Engineer: The target is the tail assembly chaperone from Phyllobacteriaceae.

Target sequence: MTIKLGSLAADLTKEREGEWIEPKEWPGLNPDKPLDMMPLPGVSFHVRSTNYPPYVTARQTALEDMKKDYPDDKVPPEVAARIEGQLAVEHLLLGWKGFDIEYSAQAVKTILAAEEHRVLRTMIYWCAGRVGKRQVEFVSDATKNSEAPSAGK

Starting minibinder: MKLYRLPPNFPGPDVSEAQLEAAEILAELPDADTNEEALEALKKELPGWAVSTTAFGLTTDFVFEKDGREASRFRNEPGKWIAILLE

A model of the two together, with the target as the first chain:
């Protein structure tokens, strides 16, 4: 059994232009069953990858600035919320579906910086971490022609 | 800090106290005040596991893998750790 090399490659177009990702389910939304997953039908996010170079650069700068201000890594929740929200708005989040508030650039600036929207920020970052991933593919029979998967586009 | 068992692909970095109270504790580890201290404690607890990193918001998650199982680090409060993906 042989792995198709190209199936390990990142999809750079999706990473940079974004991909619609569905979280599908999320834990702890029922407080009586904190480890149980609840379905999220209709919820999706249009997000760039956390590997998107402007995000990587902006994140590194924010971490360096925070290390100067909080050398013990004890960042206040409201500060972390503001910075995480700003990074997501500026570099990652491009749209959403499945909420009673329609996506707009103005609305998300306030929403994603708010301390109380921790679950939403976590969902967005989780989805952004899944952008551009391919399913690993195998060649299971040596008599078949190997085919490189379509790379990056 | 404590190593907890959580469901597979559990999203981080936010784990509620209710989720930690419901989770099985797999190990007690030395307290850690920094990411470097937490990583070293996990390396000692999980010898021979492959280690990689990934970004998650403002945190860097450490992913330990062995035989289809994984453990990730999420800092919830000083000394708390998160779960292994179990078969």

All structures and effects discussed here are a model's predictions, plausible but untested by experiment.

The first candidate is P11→A + D14→G. In a binder loop, P11 rests against target W26, P27 and W126, while D14 hydrogen-bonds to target T122. What happens?

Analyst: Predicted affinity falls, and the binder has no reliable placement. Removing both side chains probably costs contacts and loosens the loop, though their effects can't be separated.

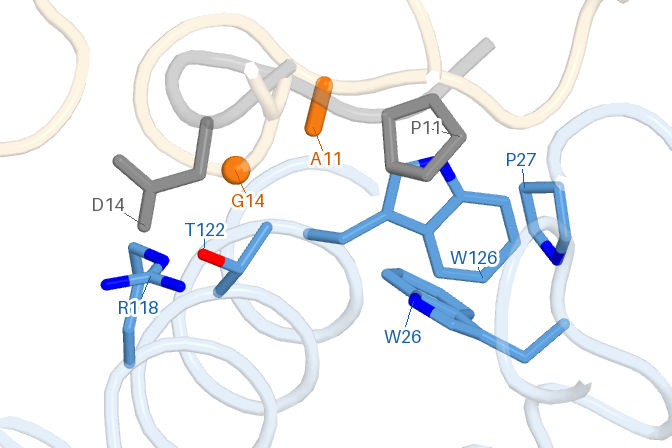
P11→A + D14→G near target W26, P27, T122 and W126, with old side chains gray, new ones orange and target residues blue. In every panel, a dashed line is a polar contact in that particular model; a bond that most other predictions lack is treated as absent in the text.

Engineer: What about P7→Q + P78→I? These loop prolines only graze target L35 and K74, respectively.

Analyst: Predicted affinity falls sharply, with no clear binding mode. Such faint contacts hardly explain that, so one or both prolines may help shape the binder's loops.

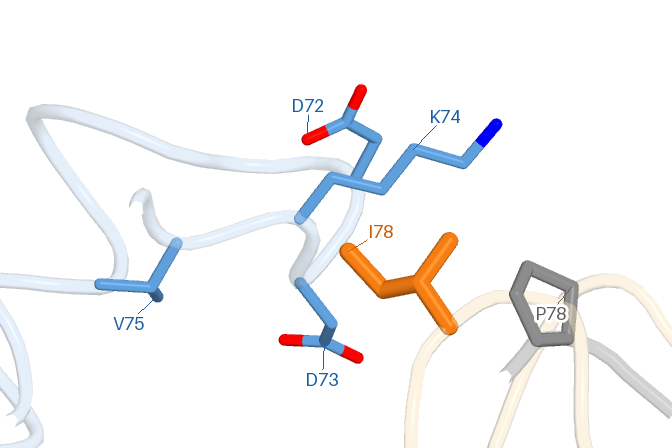
P78→I overlaid on the earlier pose, near target D73 and K74.

Engineer: Next is L6→M + T54→E, both in strands. L6 brushes target L35, and T54 has no lasting partner on the target.

Analyst: Predicted affinity rises, and this becomes the working design. M6 still brushes L35, and E54 just reaches target G129, too little to explain the gain or credit either mutation.

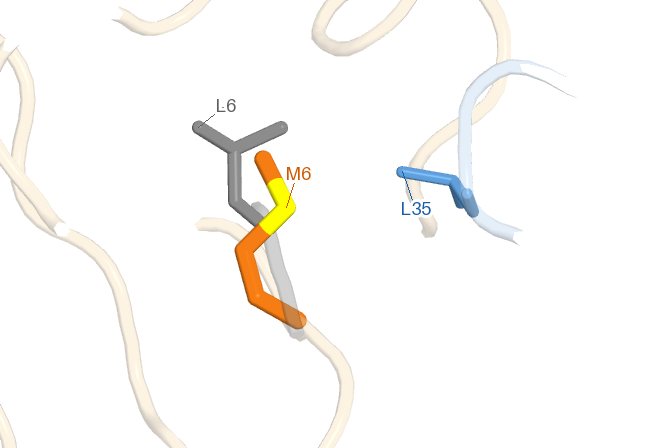
L6→M beside target L35.

Engineer: And L58→E? This loop leucine nestles among target helix residues L63, M66, I83 and E84.

Analyst: There is a large fall in predicted affinity, and the placement becomes uncertain. Glutamate likely fares badly because it brings charge into a mostly hydrophobic pocket, beside the target's acidic E84.

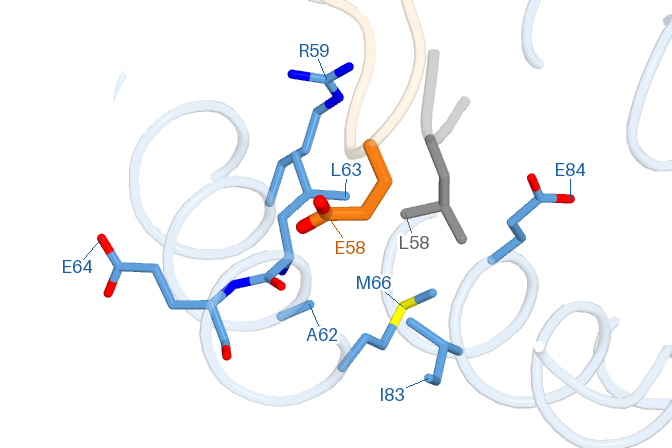
L58→E overlaid on the earlier pose, among target L63, M66, I83 and E84.

Engineer: How does A18→M + I84→D do? A18, in the first helix, touches target P34. I84, in a strand, has no regular target contact.

Analyst: Predicted affinity falls, leaving no dependable complex to inspect. Methionine may crowd the target loop, or aspartate may destabilize the binder's strand.

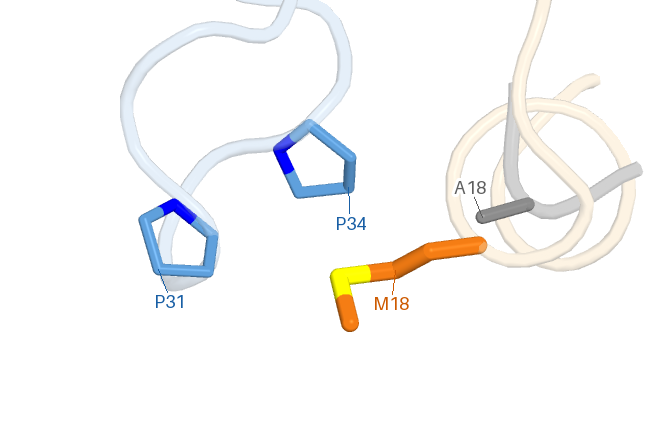
A18→M near target P31 and P34.

Engineer: Take Q19→R. This helix glutamine hydrogen-bonds to the backbone of target P34 and lies against P34 and L35.

Analyst: Predicted affinity falls steeply, and no convincing pose emerges. Arginine can donate hydrogen bonds too, but its length and charge probably fit this spot poorly.

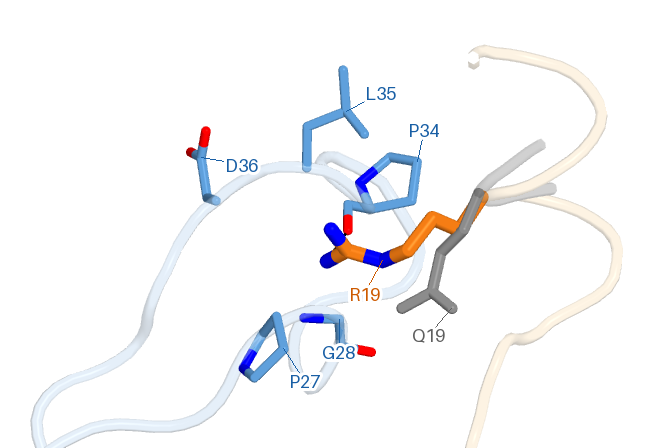
Q19→R near target P27, G28, P34 and L35.

Engineer: What of D14→Y + A18→M? D14 touches and hydrogen-bonds to target T122, and A18 meets target P34.

Analyst: The pair lowers predicted affinity. Y14 lies against target R118 and T122 and hydrogen-bonds to E84, while M18 reaches target P31 as well as P34. The added contacts may not repay the lost T122 bond or the cost of fitting larger side chains.

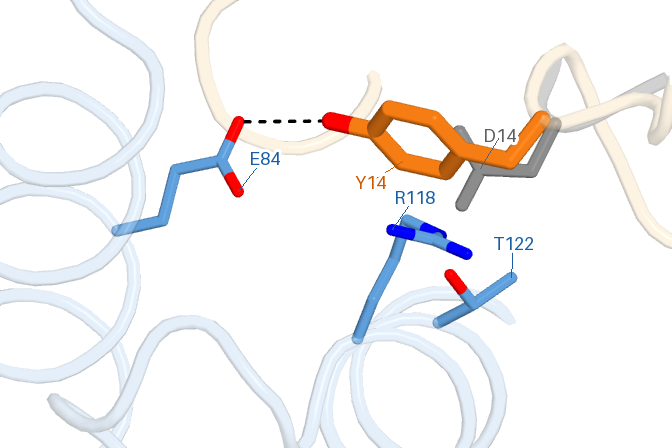
D14→Y with target E84, R118 and T122.

Engineer: Q19→N shortens the side chain that bonds to target P34's backbone and touches L35. What follows?

Analyst: A large fall in predicted affinity, with the pose unresolved. Asparagine keeps the amide but may not reach far enough. Together with the arginine result, this suggests that both glutamine's length and its chemistry matter.

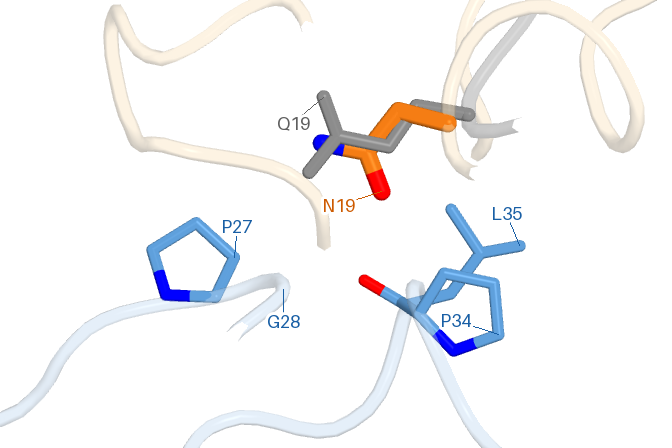
Q19→N near target P27, G28, P34 and L35.

Engineer: Consider F10→Y + L58→V. Loop residue F10 leans on target P27, and L58 sits among target L63, M66, I83 and E84.

Analyst: Predicted affinity falls, and the binder can't be placed with confidence. Valine may underfill the pocket, or tyrosine's hydroxyl may be awkward to accommodate.

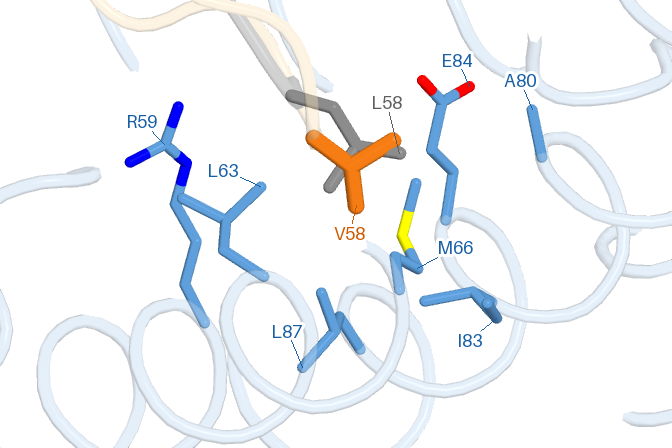
L58→V among target L63, M66, I83 and E84.

Engineer: Now N35→E + D61→L, in the binder's second helix and fourth strand. Neither original residue keeps contact with the target.

Analyst: Predicted affinity rises, so both mutations join the working design. Neither new residue engages the target, so contacts don't explain it. Glutamate generally suits helices better than asparagine, and leucine suits strands better than aspartate, so the fold may be steadier.

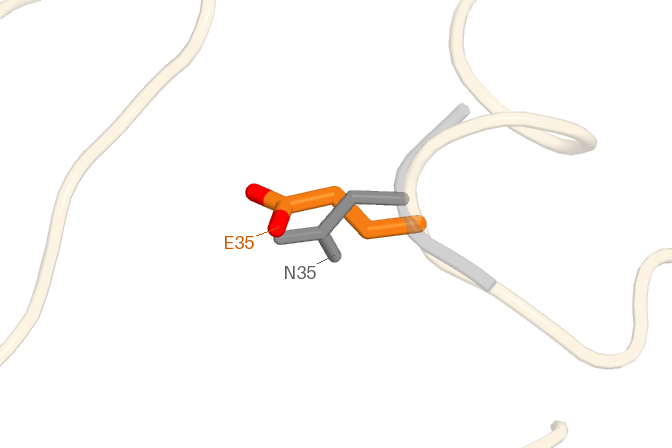
N35→E with the earlier binder overlaid on the new pose and no target residue close enough to draw.

Engineer: What does P7→F + A18→N do? In the working design, P7 rests on target L35 and A18 on target P34.

Analyst: It lowers predicted affinity. Both contacts persist, and N18 adds a hydrogen bond to target P31's backbone, but binder Q19 loses its contact with L35. Disturbing that glutamine may outweigh the new bond.

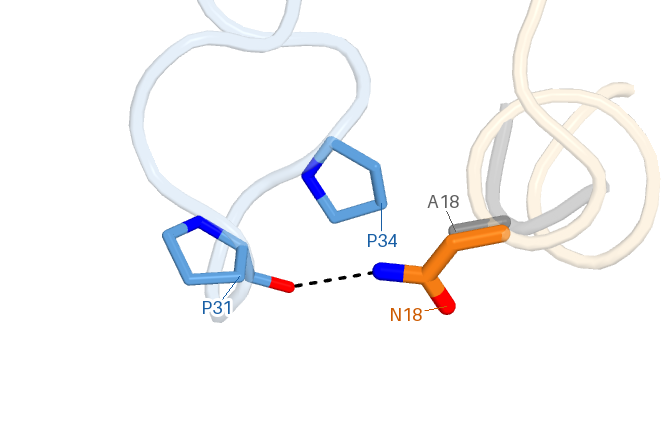
A18→N beside target P31 and P34.

Engineer: And R73→L, at a strand position with no persistent target contact?

Analyst: Predicted affinity rises sharply, and the working design takes on L73. The leucine makes no steady target contact either. The gain belongs to this mutation, but its cause is unclear; better packing within the binder is one possibility.

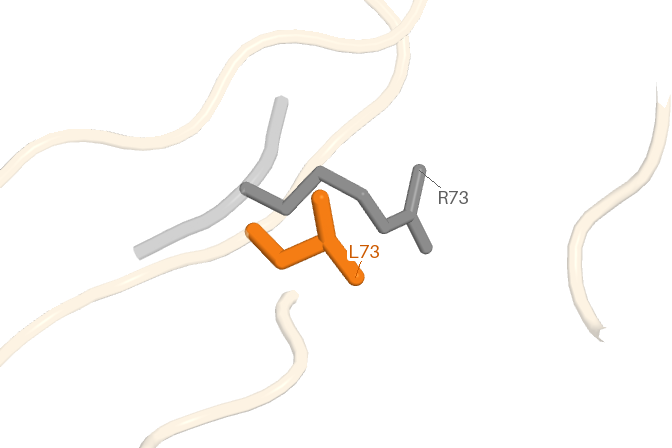
R73→L, with no target residue near enough to show.

Engineer: Next comes E54→Y + T60→Q. These strand residues lightly touch target R130 and R59, respectively.

Analyst: Predicted affinity falls. Y54 skims target T50 and G129, and Q60 still skims R59, but neighboring binder T59 loses its backbone hydrogen bond to R59. That loss may be responsible, as may removing a negative charge near target R130.

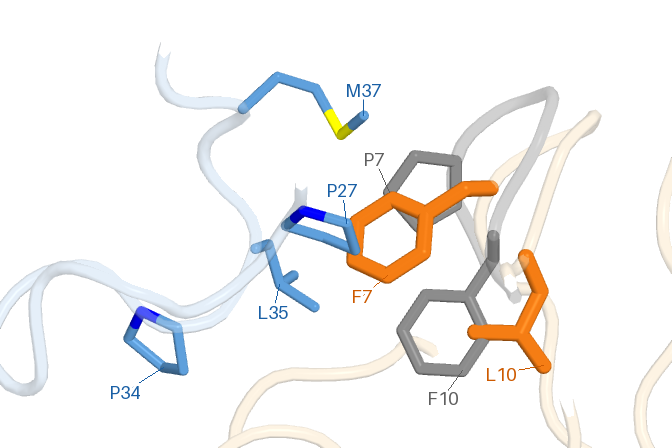
P7→F + F10→L near target P27, P34, L35 and M37.

Engineer: That pair, P7→F + F10→L, comes just before the strand mutations and starts from the same working design. P7 contacts target L35, and F10 contacts target P27. How does it fare?

Analyst: Predicted affinity falls here too. F7 stays against L35, but L10 has no lasting target contact. Leucine may be a poor substitute for an aromatic ring lying against proline.

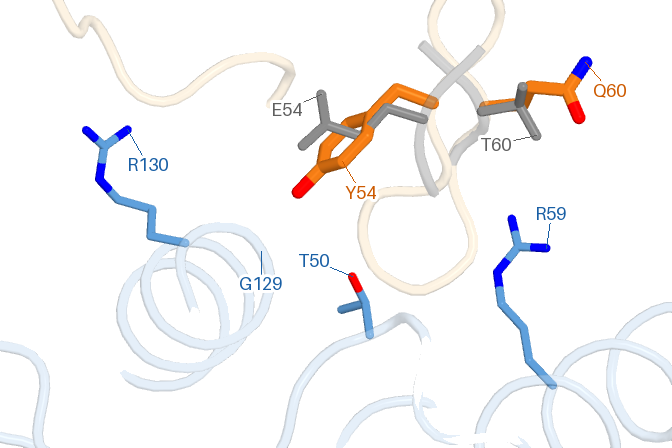
E54→Y + T60→Q near target T50, R59, G129 and R130.

Engineer: How about N9→M + F10→Y? Loop residue N9 grazes target W126, and F10 lies on target P27.

Analyst: The result is a fall in predicted affinity. M9 settles against target M37 and W126, and Y10 keeps P27, but binder P11 loses its own contact with P27. The loop seems to shift unfavorably.

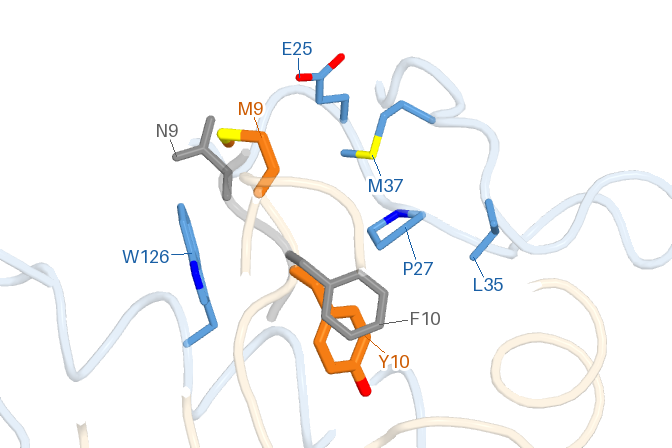
N9→M + F10→Y near target P27, M37 and W126.

Engineer: What happens with D14→F? The aspartate sits against target R118 and T122 and hydrogen-bonds to the latter.

Analyst: Predicted affinity falls. F14 retains only the R118 contact, and its ring cannot replace the hydrogen bond. This fits the glycine and tyrosine candidates: a short acidic side chain probably suits a site with a hydroxyl and a positive charge nearby.

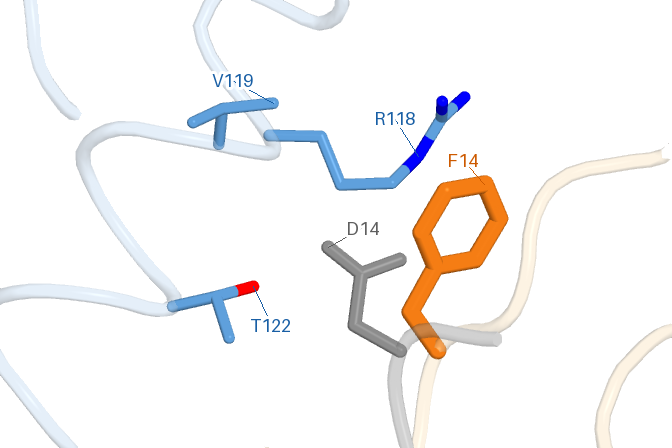
D14→F beside target R118, V119 and T122.

Engineer: And F10→V + A18→V, where the old residues meet target P27 and P34?

Analyst: Predicted affinity falls, although both valines keep those partners. Binder P7 now touches target P27, and N9 touches target W26 and bonds to E25's backbone. However, binder P11 loses target P27 and W126, which likely makes the rearrangement a poor trade.

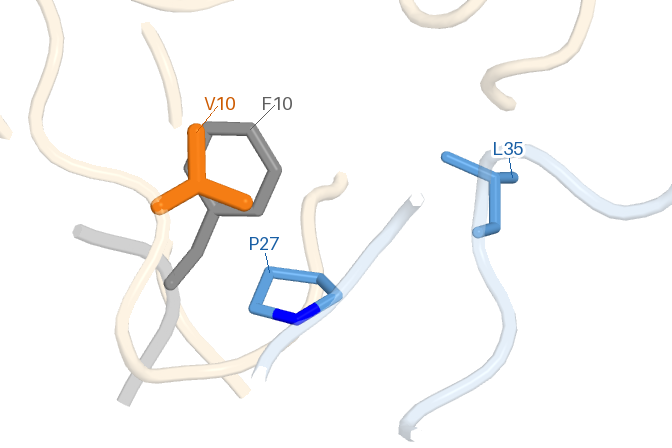
F10→V near target P27 and L35.

Engineer: Which design is best overall?

Analyst: The one carrying L6→M + N35→E + T54→E + D61→L + R73→L. Its predicted affinity is far above the starting design's, and its interface is confidently modelled.

Final sequence: MKLYRMPPNFPGPDVSEAQLEAAEILAELPDADTEEEALEALKKELPGWAVSTEAFGLTTLFVFEKDGREASLFRNEPGKWIAILLE

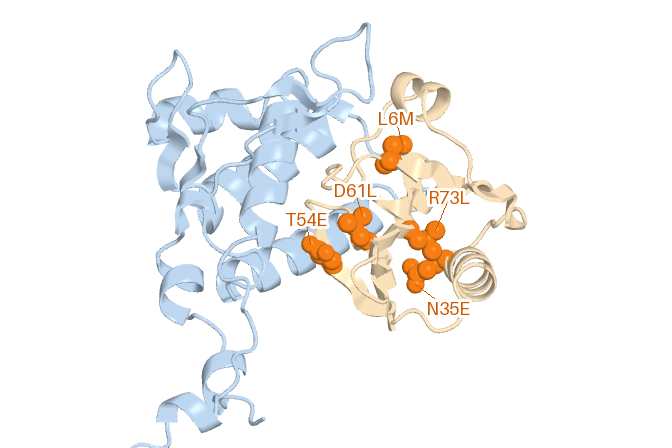
The final complex, with the target pale blue, the binder pale orange and side chains that differ from the start as orange spheres.

Engineer: What does this target want from a binder?

Analyst: The predictions favor keeping the original interface. The clearest preferences are hydrophobic L58 among target L63, M66, I83 and E84, Q19 reaching target P34's backbone, and D14 bonding to target T122. Paired mutations also suggest keeping aromatic F10 on target P27, rigid P11 against target W26, P27 and W126, and small A18 by target P34.

Binder F56 lies against target T122, Y125 and W126, and the backbones of binder G57 and T59 bond to target R59, though no candidate changes those positions.

The predictions disfavor a negative charge at binder position 58, a longer or shorter replacement at 19, aromatic rings at 14, and new contacts that displace existing ones. They favor changes at or beyond the interface's edge, most clearly leucine for arginine at strand position 73, perhaps because these support the fold that holds the contact residues in place.